Q: The target is a response regulator transcription factor from Pedobacter.

Target sequence: MKSKIYILEDNEDILEIMSESLEIAGYEVNGYTNVADFKKAMNIATPDLFLIDVILPDGHGINLCEDLKLNRSTRHLPVILLTAHSEIQKMKIRSRADDFIAKPFQMEDLIKRISNQLS

Starting minibinder: MRRTIALSLSVNGRRFDVEFTYDDDEKVAELKSAEGFTEEELERIRNAPPRELVRGLIRILRRAQ

Co-folded model of the target and the binder:
Amino acid sequence: MKSKIYILEDNEDILEIMSESLEIAGYEVNGYTNVADFKKAMNIATPDLFLIDVILPDGHGINLCEDLKLNRSTRHLPVILLTAHSEIQKMKIRSRADDFIAKPFQMEDLIKRISNQLS
Amino acid sequence: MRRTIALSLSVNGRRFDVEFTYDDDEKVAELKSAEGFTEEELERIRNAPPRELVRGLIRILRRAQ
């Protein structure tokens, strides 16, 4: 049974290549371009890991991460935040996310960090 | 904004190493390096319009599965 990842990234091309890269690495991936669609999916099912861009068209990834960590059904699930390099230290102080990746990043590094969180 | 994407993947025993930049504002990609592709695949990538480069890469990866 493959581990399932939800990705929240507003750029469709980047979301698609990230999704394909993770599927090739052996994960099941659902991608969302906005917070509203992400929340609709959460009403149906939960993944094994969340990958969330901090800046989104209809919300802020830190607030979503906080909601996930407050909810009993999701608080134990890993959350990785993608943020600007200049913001990463602030995000580490202000967020309960399990890991942080500075943009720009290499997909090989992202895959390694996901594997670490799921092991 | 421009992003650099570096991808190293093994698909069905084939190793792909590719690097490209992506301009979020123009929605175009520029290939910087590509290894593990056949000559035919490289020709398709190099001849693709900049707006289609990422989709072209995805098609190649999917066919290799």

All structures and outcomes here come from computer prediction, with each design judged at its interface, and none is measured.

What does Val11Pro do in the binder's first strand?

A: Predicted binding is essentially unchanged. Proline rests against the target's Ile24 just as valine does, so either small nonpolar side chain seems to serve. The starting design remains the incumbent.

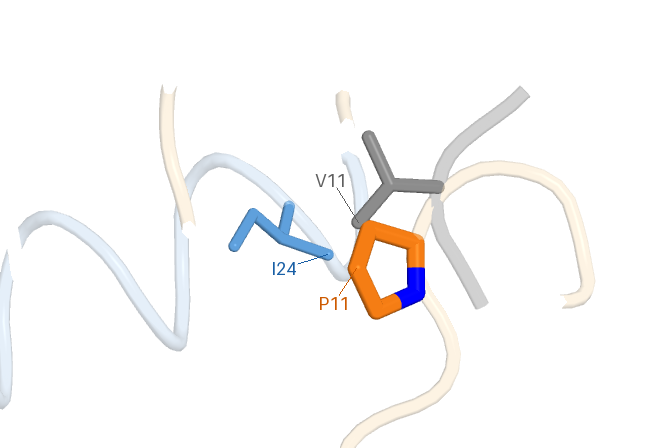
Val11Pro beside the target's Ile24, with the old side chain in gray, the new one in orange and target residues in blue. Only one of the repeated predictions is pictured each time, with dashes for its possible hydrogen bonds; some don't hold up in repeat predictions, and the text doesn't count them.

Q: What about Ile58Asp, in the second helix?

A: The predicted effect is strongly negative. Isoleucine lies across the target's Glu16, Ile17 and Glu20, whereas the aspartate candidate cannot be placed reliably. It probably sacrifices nonpolar contact while bringing a negative charge up to acidic neighbors.

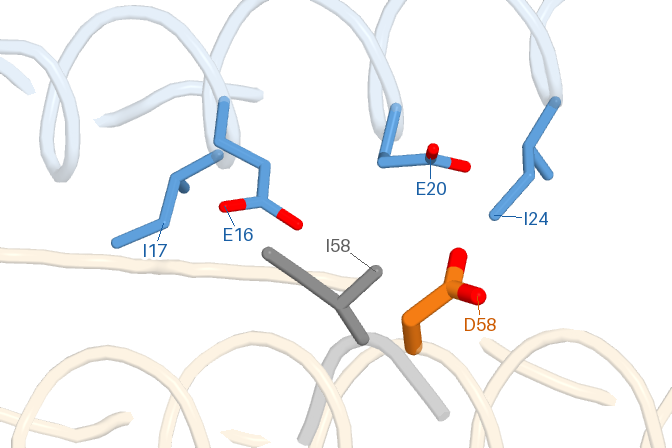
Ile58Asp with the target's Glu16, Ile17, Glu20 and Ile24.

Q: And Leu9Phe, in the first strand?

A: It ranks lower. Leucine fits against the target's Ser21 and Ile24, but phenylalanine yields no dependable model of the complex. The rigid ring may be too bulky here.

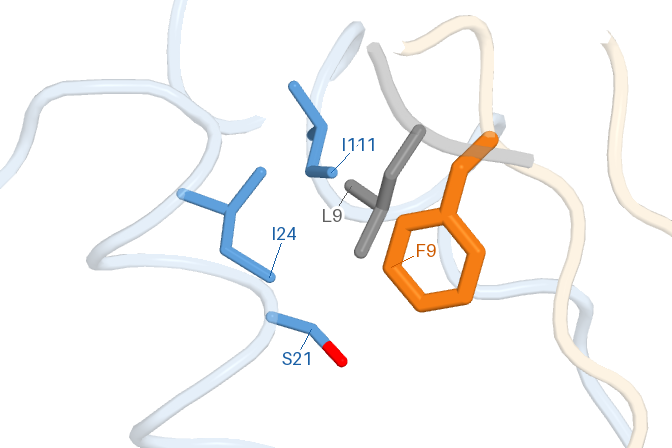
Leu9Phe near the target's Ser21, Ile24 and Ile111.

Q: How does Ala6Arg fare, on the same strand?

A: It ranks about level with the incumbent, which stays. Both residues touch the target's Gln106 and form a backbone hydrogen bond with its Met107. That bond needs no particular side chain, and the long, charged arginine finds no new partner.

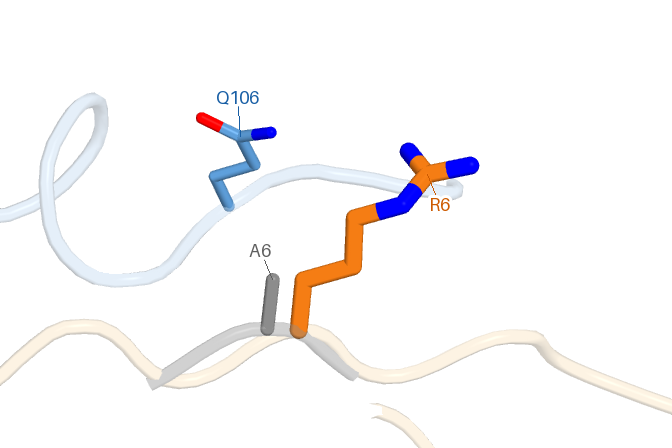
Ala6Arg next to the target's Gln106.

Q: What happens next door with Ile5Phe?

A: Predicted binding is improved, and this candidate becomes the incumbent. Isoleucine reaches only the target's Ile14, while phenylalanine also meets Ile17, Met18 and Met107. The larger ring appears to fill a hydrophobic pocket, shielding more nonpolar surface from water.

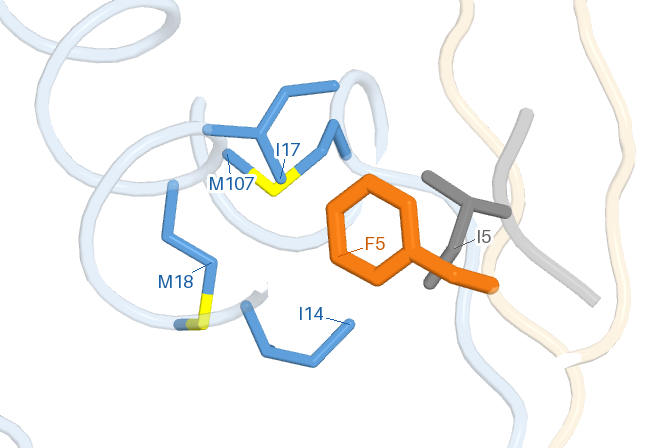
Ile5Phe among the target's Ile14, Ile17, Met18 and Met107.

Q: What does Val54Asn do in the second helix?

A: This is expected to be a weaker binder. Valine sits against the target's Asp13 and Ile17, and with asparagine the binder's placement becomes uncertain. A polar amide is probably a poor cover for the greasy Ile17.

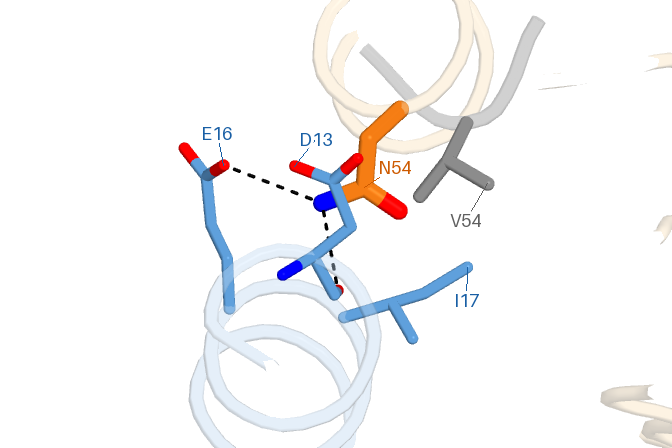
Val54Asn with the target's Asp13, Glu16 and Ile17.

Q: And Arg3Lys, early in the first strand?

A: It ranks far higher and takes over as the incumbent, carrying Phe5 along. Arginine forms salt bridges with the target's Glu9 and Asp53, while lying near the like-charged Lys103. Lysine loses those bridges and remains near Lys103. The binder's Tyr22 also loses its hydrogen bond and packing with the target's Asp13, and the binder's Asp24 approaches the target's similarly negative Asp10. These contacts do not explain the gain.

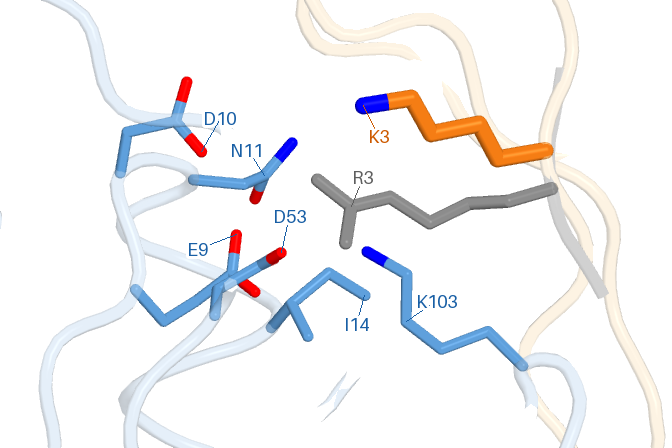
Arg3Lys with the target's Glu9, Asp10, Asn11, Ile14, Asp53 and Lys103.

Q: What comes of Phe5Ala?

A: Predicted binding is sharply reduced. The ring that touches the target's Ile14, Ile17, Met18 and Met107 shrinks to a methyl group, and no trustworthy binding position emerges. Alanine presumably leaves the pocket largely empty.

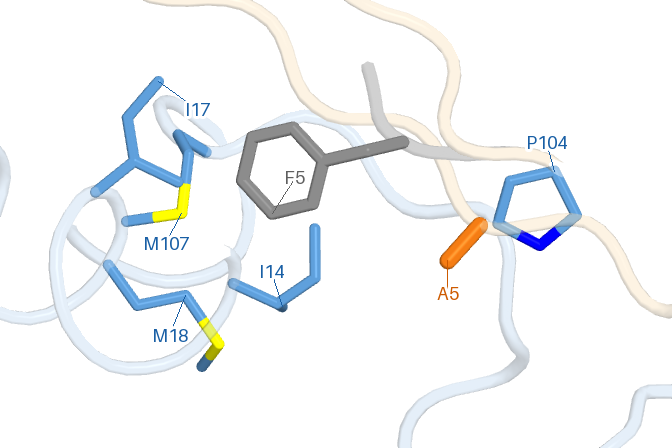
Phe5Ala laid onto the earlier design's pose, with the target's Ile14, Ile17, Met18, Pro104 and Met107.

Q: How about Leu9Val?

A: It ranks far lower. Valine only grazes the target's Ser21 and Ile24, which leucine contacts well, so it seems too short. The binder's Asp24 moves away from the target's Asp10, but that does not make up for the loss.

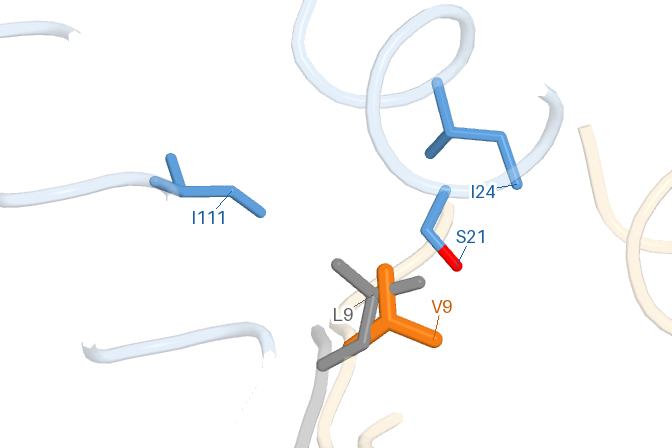
Leu9Val near the target's Ser21, Ile24 and Ile111.

Q: What does Gln65Glu do at the binder's C-terminus?

A: The predicted effect is large and negative. Glutamine leans on the target's Ile24, and glutamate hardly reaches it. Since the side chains are similar in size, repulsion from the target's nearby Glu20 and Glu23 is a plausible cause.

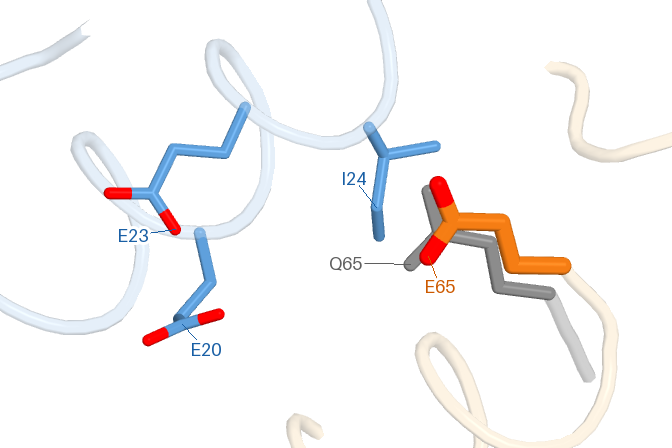
Gln65Glu beside the target's Glu20, Glu23 and Ile24.

Q: And Phe5Val?

A: This candidate is expected to be a much weaker binder, and its arrangement on the target is unresolved. Valine is hydrophobic, but it likely cannot span the target's Ile14, Ile17, Met18 and Met107 as the ring does.

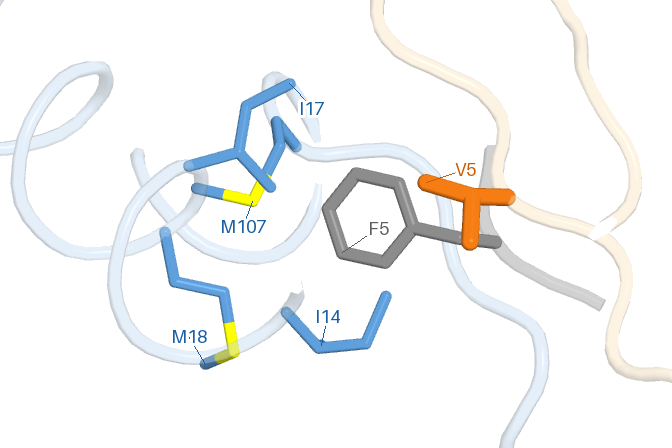
Phe5Val among the target's Ile14, Ile17, Met18 and Met107.

Q: What does Leu9Phe do now that the binder has Lys3 and Phe5?

A: It ranks far below the incumbent. Again, a design with leucine against the target's Ser21 and Ile24 gives way to one that cannot be placed with confidence. Together with the valine result, this suggests a site that is particular about size and shape.

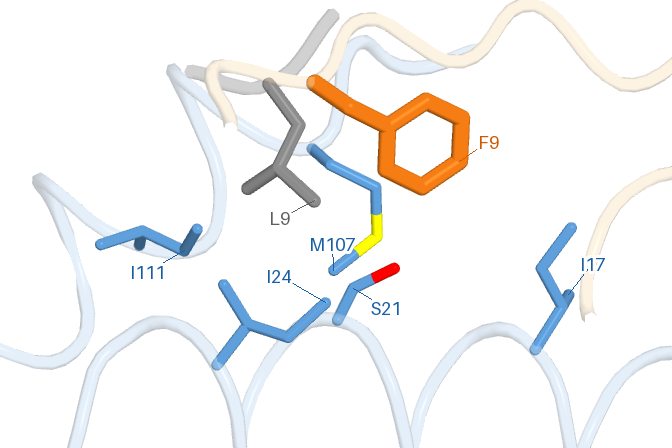
Leu9Phe with the target's Ile17, Ser21, Ile24, Met107 and Ile111.

Q: What about Ala6Leu?

A: Predicted binding is greatly improved, making this the incumbent, with Lys3 and Phe5 retained. In the preceding incumbent, alanine only brushes the target's Phe105, Gln106 and Met107. Leucine settles against Pro104, Phe105 and Gln106, and its backbone hydrogen-bonds to that of Met107. The binder's Ser8 gains a hydrogen bond to the backbone of the target's Glu108, and the binder's Asp24 leaves the vicinity of the target's Asp10. Leucine's nonpolar bulk may seat the strand on this loop in a way arginine did not, though arginine was tried in an earlier design.

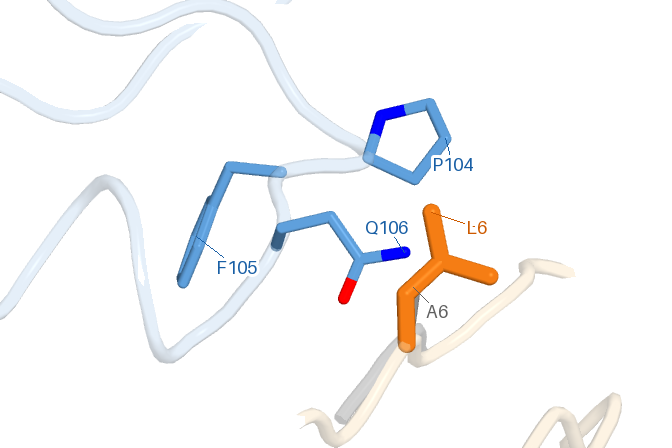
Ala6Leu beside the target's Pro104, Phe105 and Gln106.

Q: How does Tyr22Val fare, in the second strand?

A: The predicted effect is about neutral, so Tyr22 stays. Valine keeps tyrosine's contact with the target's Ile14 and adds Asn11, while the binder's Lys3 gains salt bridges to the target's Glu9 and Asp10 and touches Ile14. However, the binder's Phe5, Phe20 and Arg62 lose their links to the target's Met107, Ile14 and Glu16, respectively. Gains and losses may cancel.

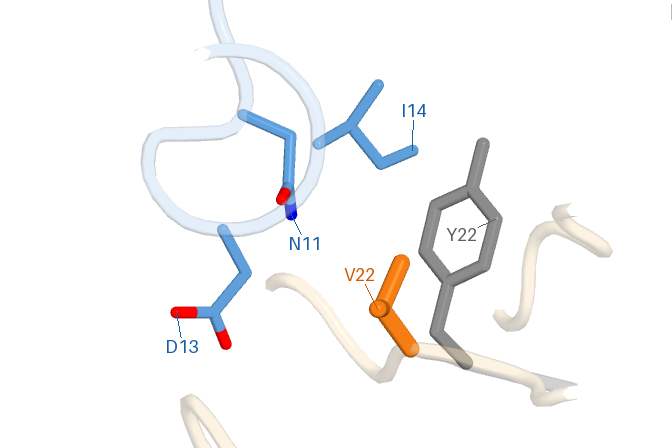
Tyr22Val with the target's Asn11, Asp13 and Ile14.

Q: And Ser8Thr, in the first strand?

A: It ranks about the same, and serine is kept. Both residues hydrogen-bond to the target's Gln106 and to the backbone of its Glu108, including a bond between backbones. Threonine's extra methyl group adds packing against these residues without evident benefit, suggesting that the shared hydrogen bonds matter more.

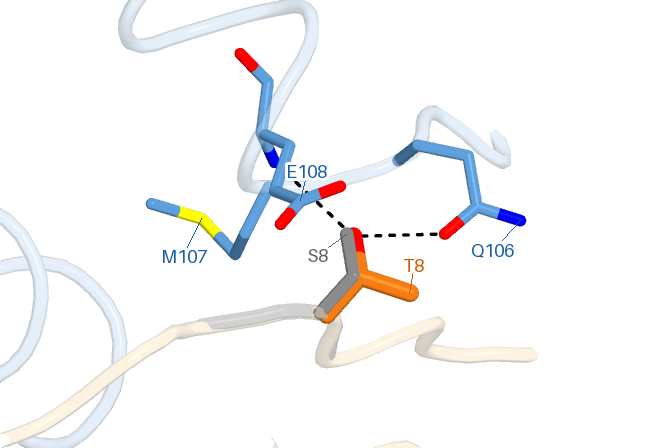
Ser8Thr alongside the target's Gln106, Met107 and Glu108.

Q: What happens with Phe5Pro?

A: Predicted binding is heavily reduced, and the modelled complex is unreliable. Proline probably cannot replace the aromatic ring's reach to the target's Ile14, Ile17, Met18 and Met107, and its constrained backbone may also distort the strand.

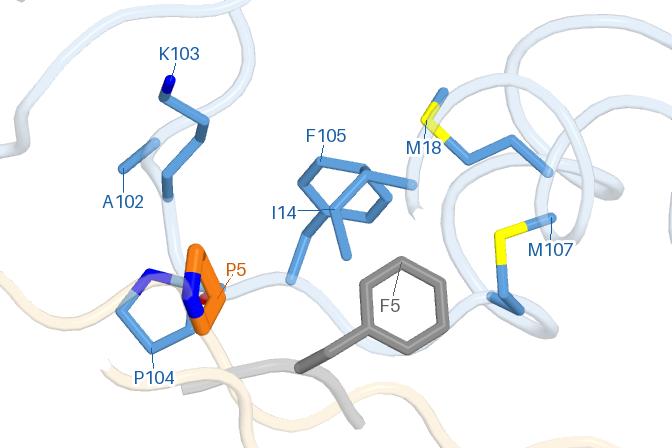
Phe5Pro laid onto the earlier design's pose, with target residues including Ile14, Met18, Pro104 and Met107.

Q: And Phe5Met?

A: It ranks lower. Methionine makes only faint contact with the target's Ile17, Met18 and Met107, and phenylalanine's contact with Ile14 is gone. The binder's Leu7 picks up the target's Ile17, but Ser8 loses a hydrogen bond to the target's Glu108 backbone. A flexible chain seems to fill the pocket less well than a broad ring.

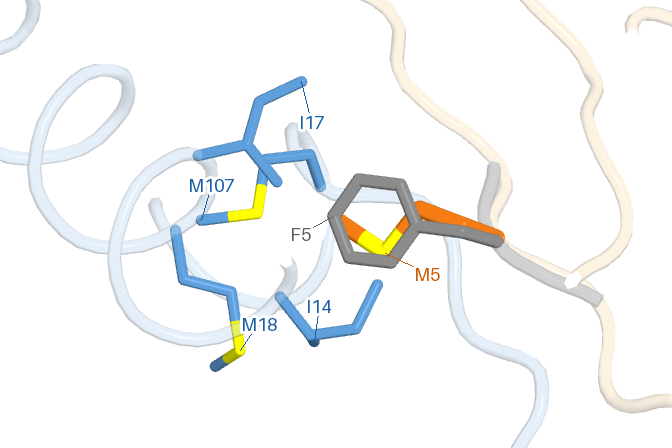
Phe5Met among the target's Ile14, Ile17, Met18 and Met107.

Q: What does Leu6Pro do?

A: The predicted effect is negative. Proline still touches the target's Pro104, Phe105 and Gln106, but it has no backbone NH, and the hydrogen bond to Met107 disappears. The binder's Ser8 also loses its bonds to the target's Glu108 backbone, gaining a backbone bond to Gln106 instead. New contacts from the binder's Leu7 and Asp24 to the target's Ile17 and Asn11, respectively, do not compensate. Disrupted backbone pairing is the likely cause.

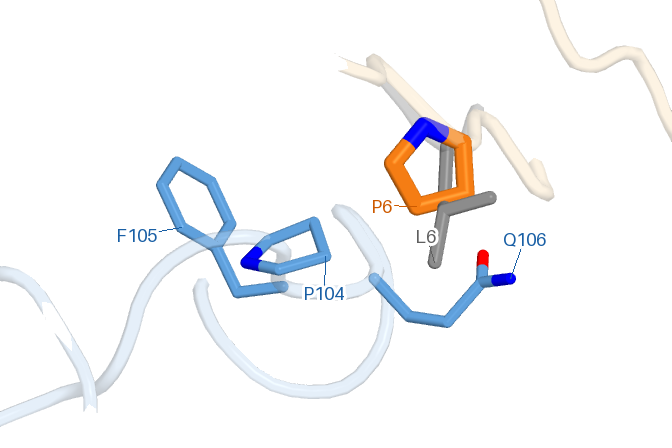
Leu6Pro beside the target's Pro104, Phe105 and Gln106.

Q: How about Gln65Lys?

A: Predicted binding is effectively unchanged, and the incumbent stands. Lysine lies against the target's Ile24 as glutamine does and forms no salt bridge. Given the glutamate result, this position seems to reject a negative charge without rewarding a positive one.

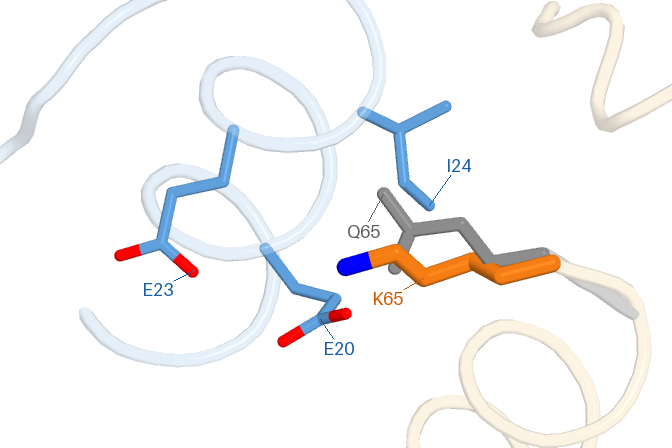
Gln65Lys beside the target's Glu20, Glu23 and Ile24.

Q: Which design is best overall?

A: The one carrying Arg3Lys + Ile5Phe + Ala6Leu. It ranks far above the starting design, and its interface is predicted with confidence.

Final sequence: MRKTFLLSLSVNGRRFDVEFTYDDDEKVAELKSAEGFTEEELERIRNAPPRELVRGLIRILRRAQ

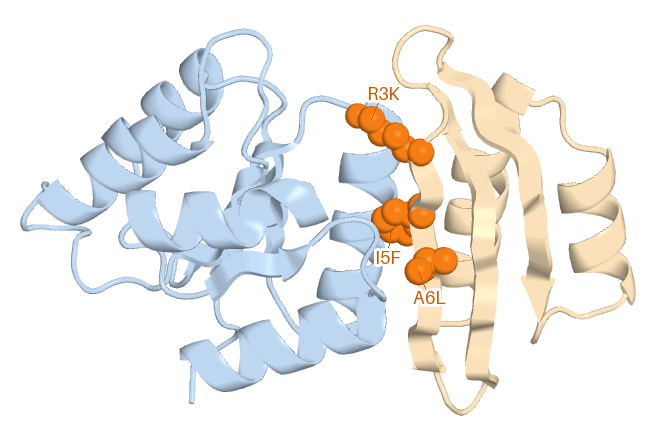
The whole final complex, with the target in pale blue, the binder in pale orange and side chains that differ from the start as orange spheres.

Q: What does this target want from a binder?

A: The predictions favor a first strand that combines hydrophobic fit with backbone pairing. Binder position 5 does best with phenylalanine, filling the pocket of the target's Ile14, Ile17, Met18 and Met107. Position 6 favors leucine against the target's Pro104 to Gln106, with its backbone free to bond to Met107. Position 8 accepts serine or threonine for hydrogen bonding to the target's Gln106 and Glu108, and position 9 prefers leucine against its Ser21 and Ile24. Lysine outranks arginine at position 3, for unclear reasons.

On the binder's second helix, the predictions favor keeping nonpolar Val54 and Ile58 over the target's Ile17. Arg62 pairs with the target's Glu16 and Glu20, though no mutation tests its contribution. Binder positions 11 and 22 tolerate the substitutions tried, and position 65 takes glutamine or lysine.

The changes to avoid, by these predictions, are smaller or more flexible side chains at position 5, proline at 5 or 6, valine or phenylalanine at 9, a polar amide at 54, and negative charge at 58 or 65, facing the target's acidic helix.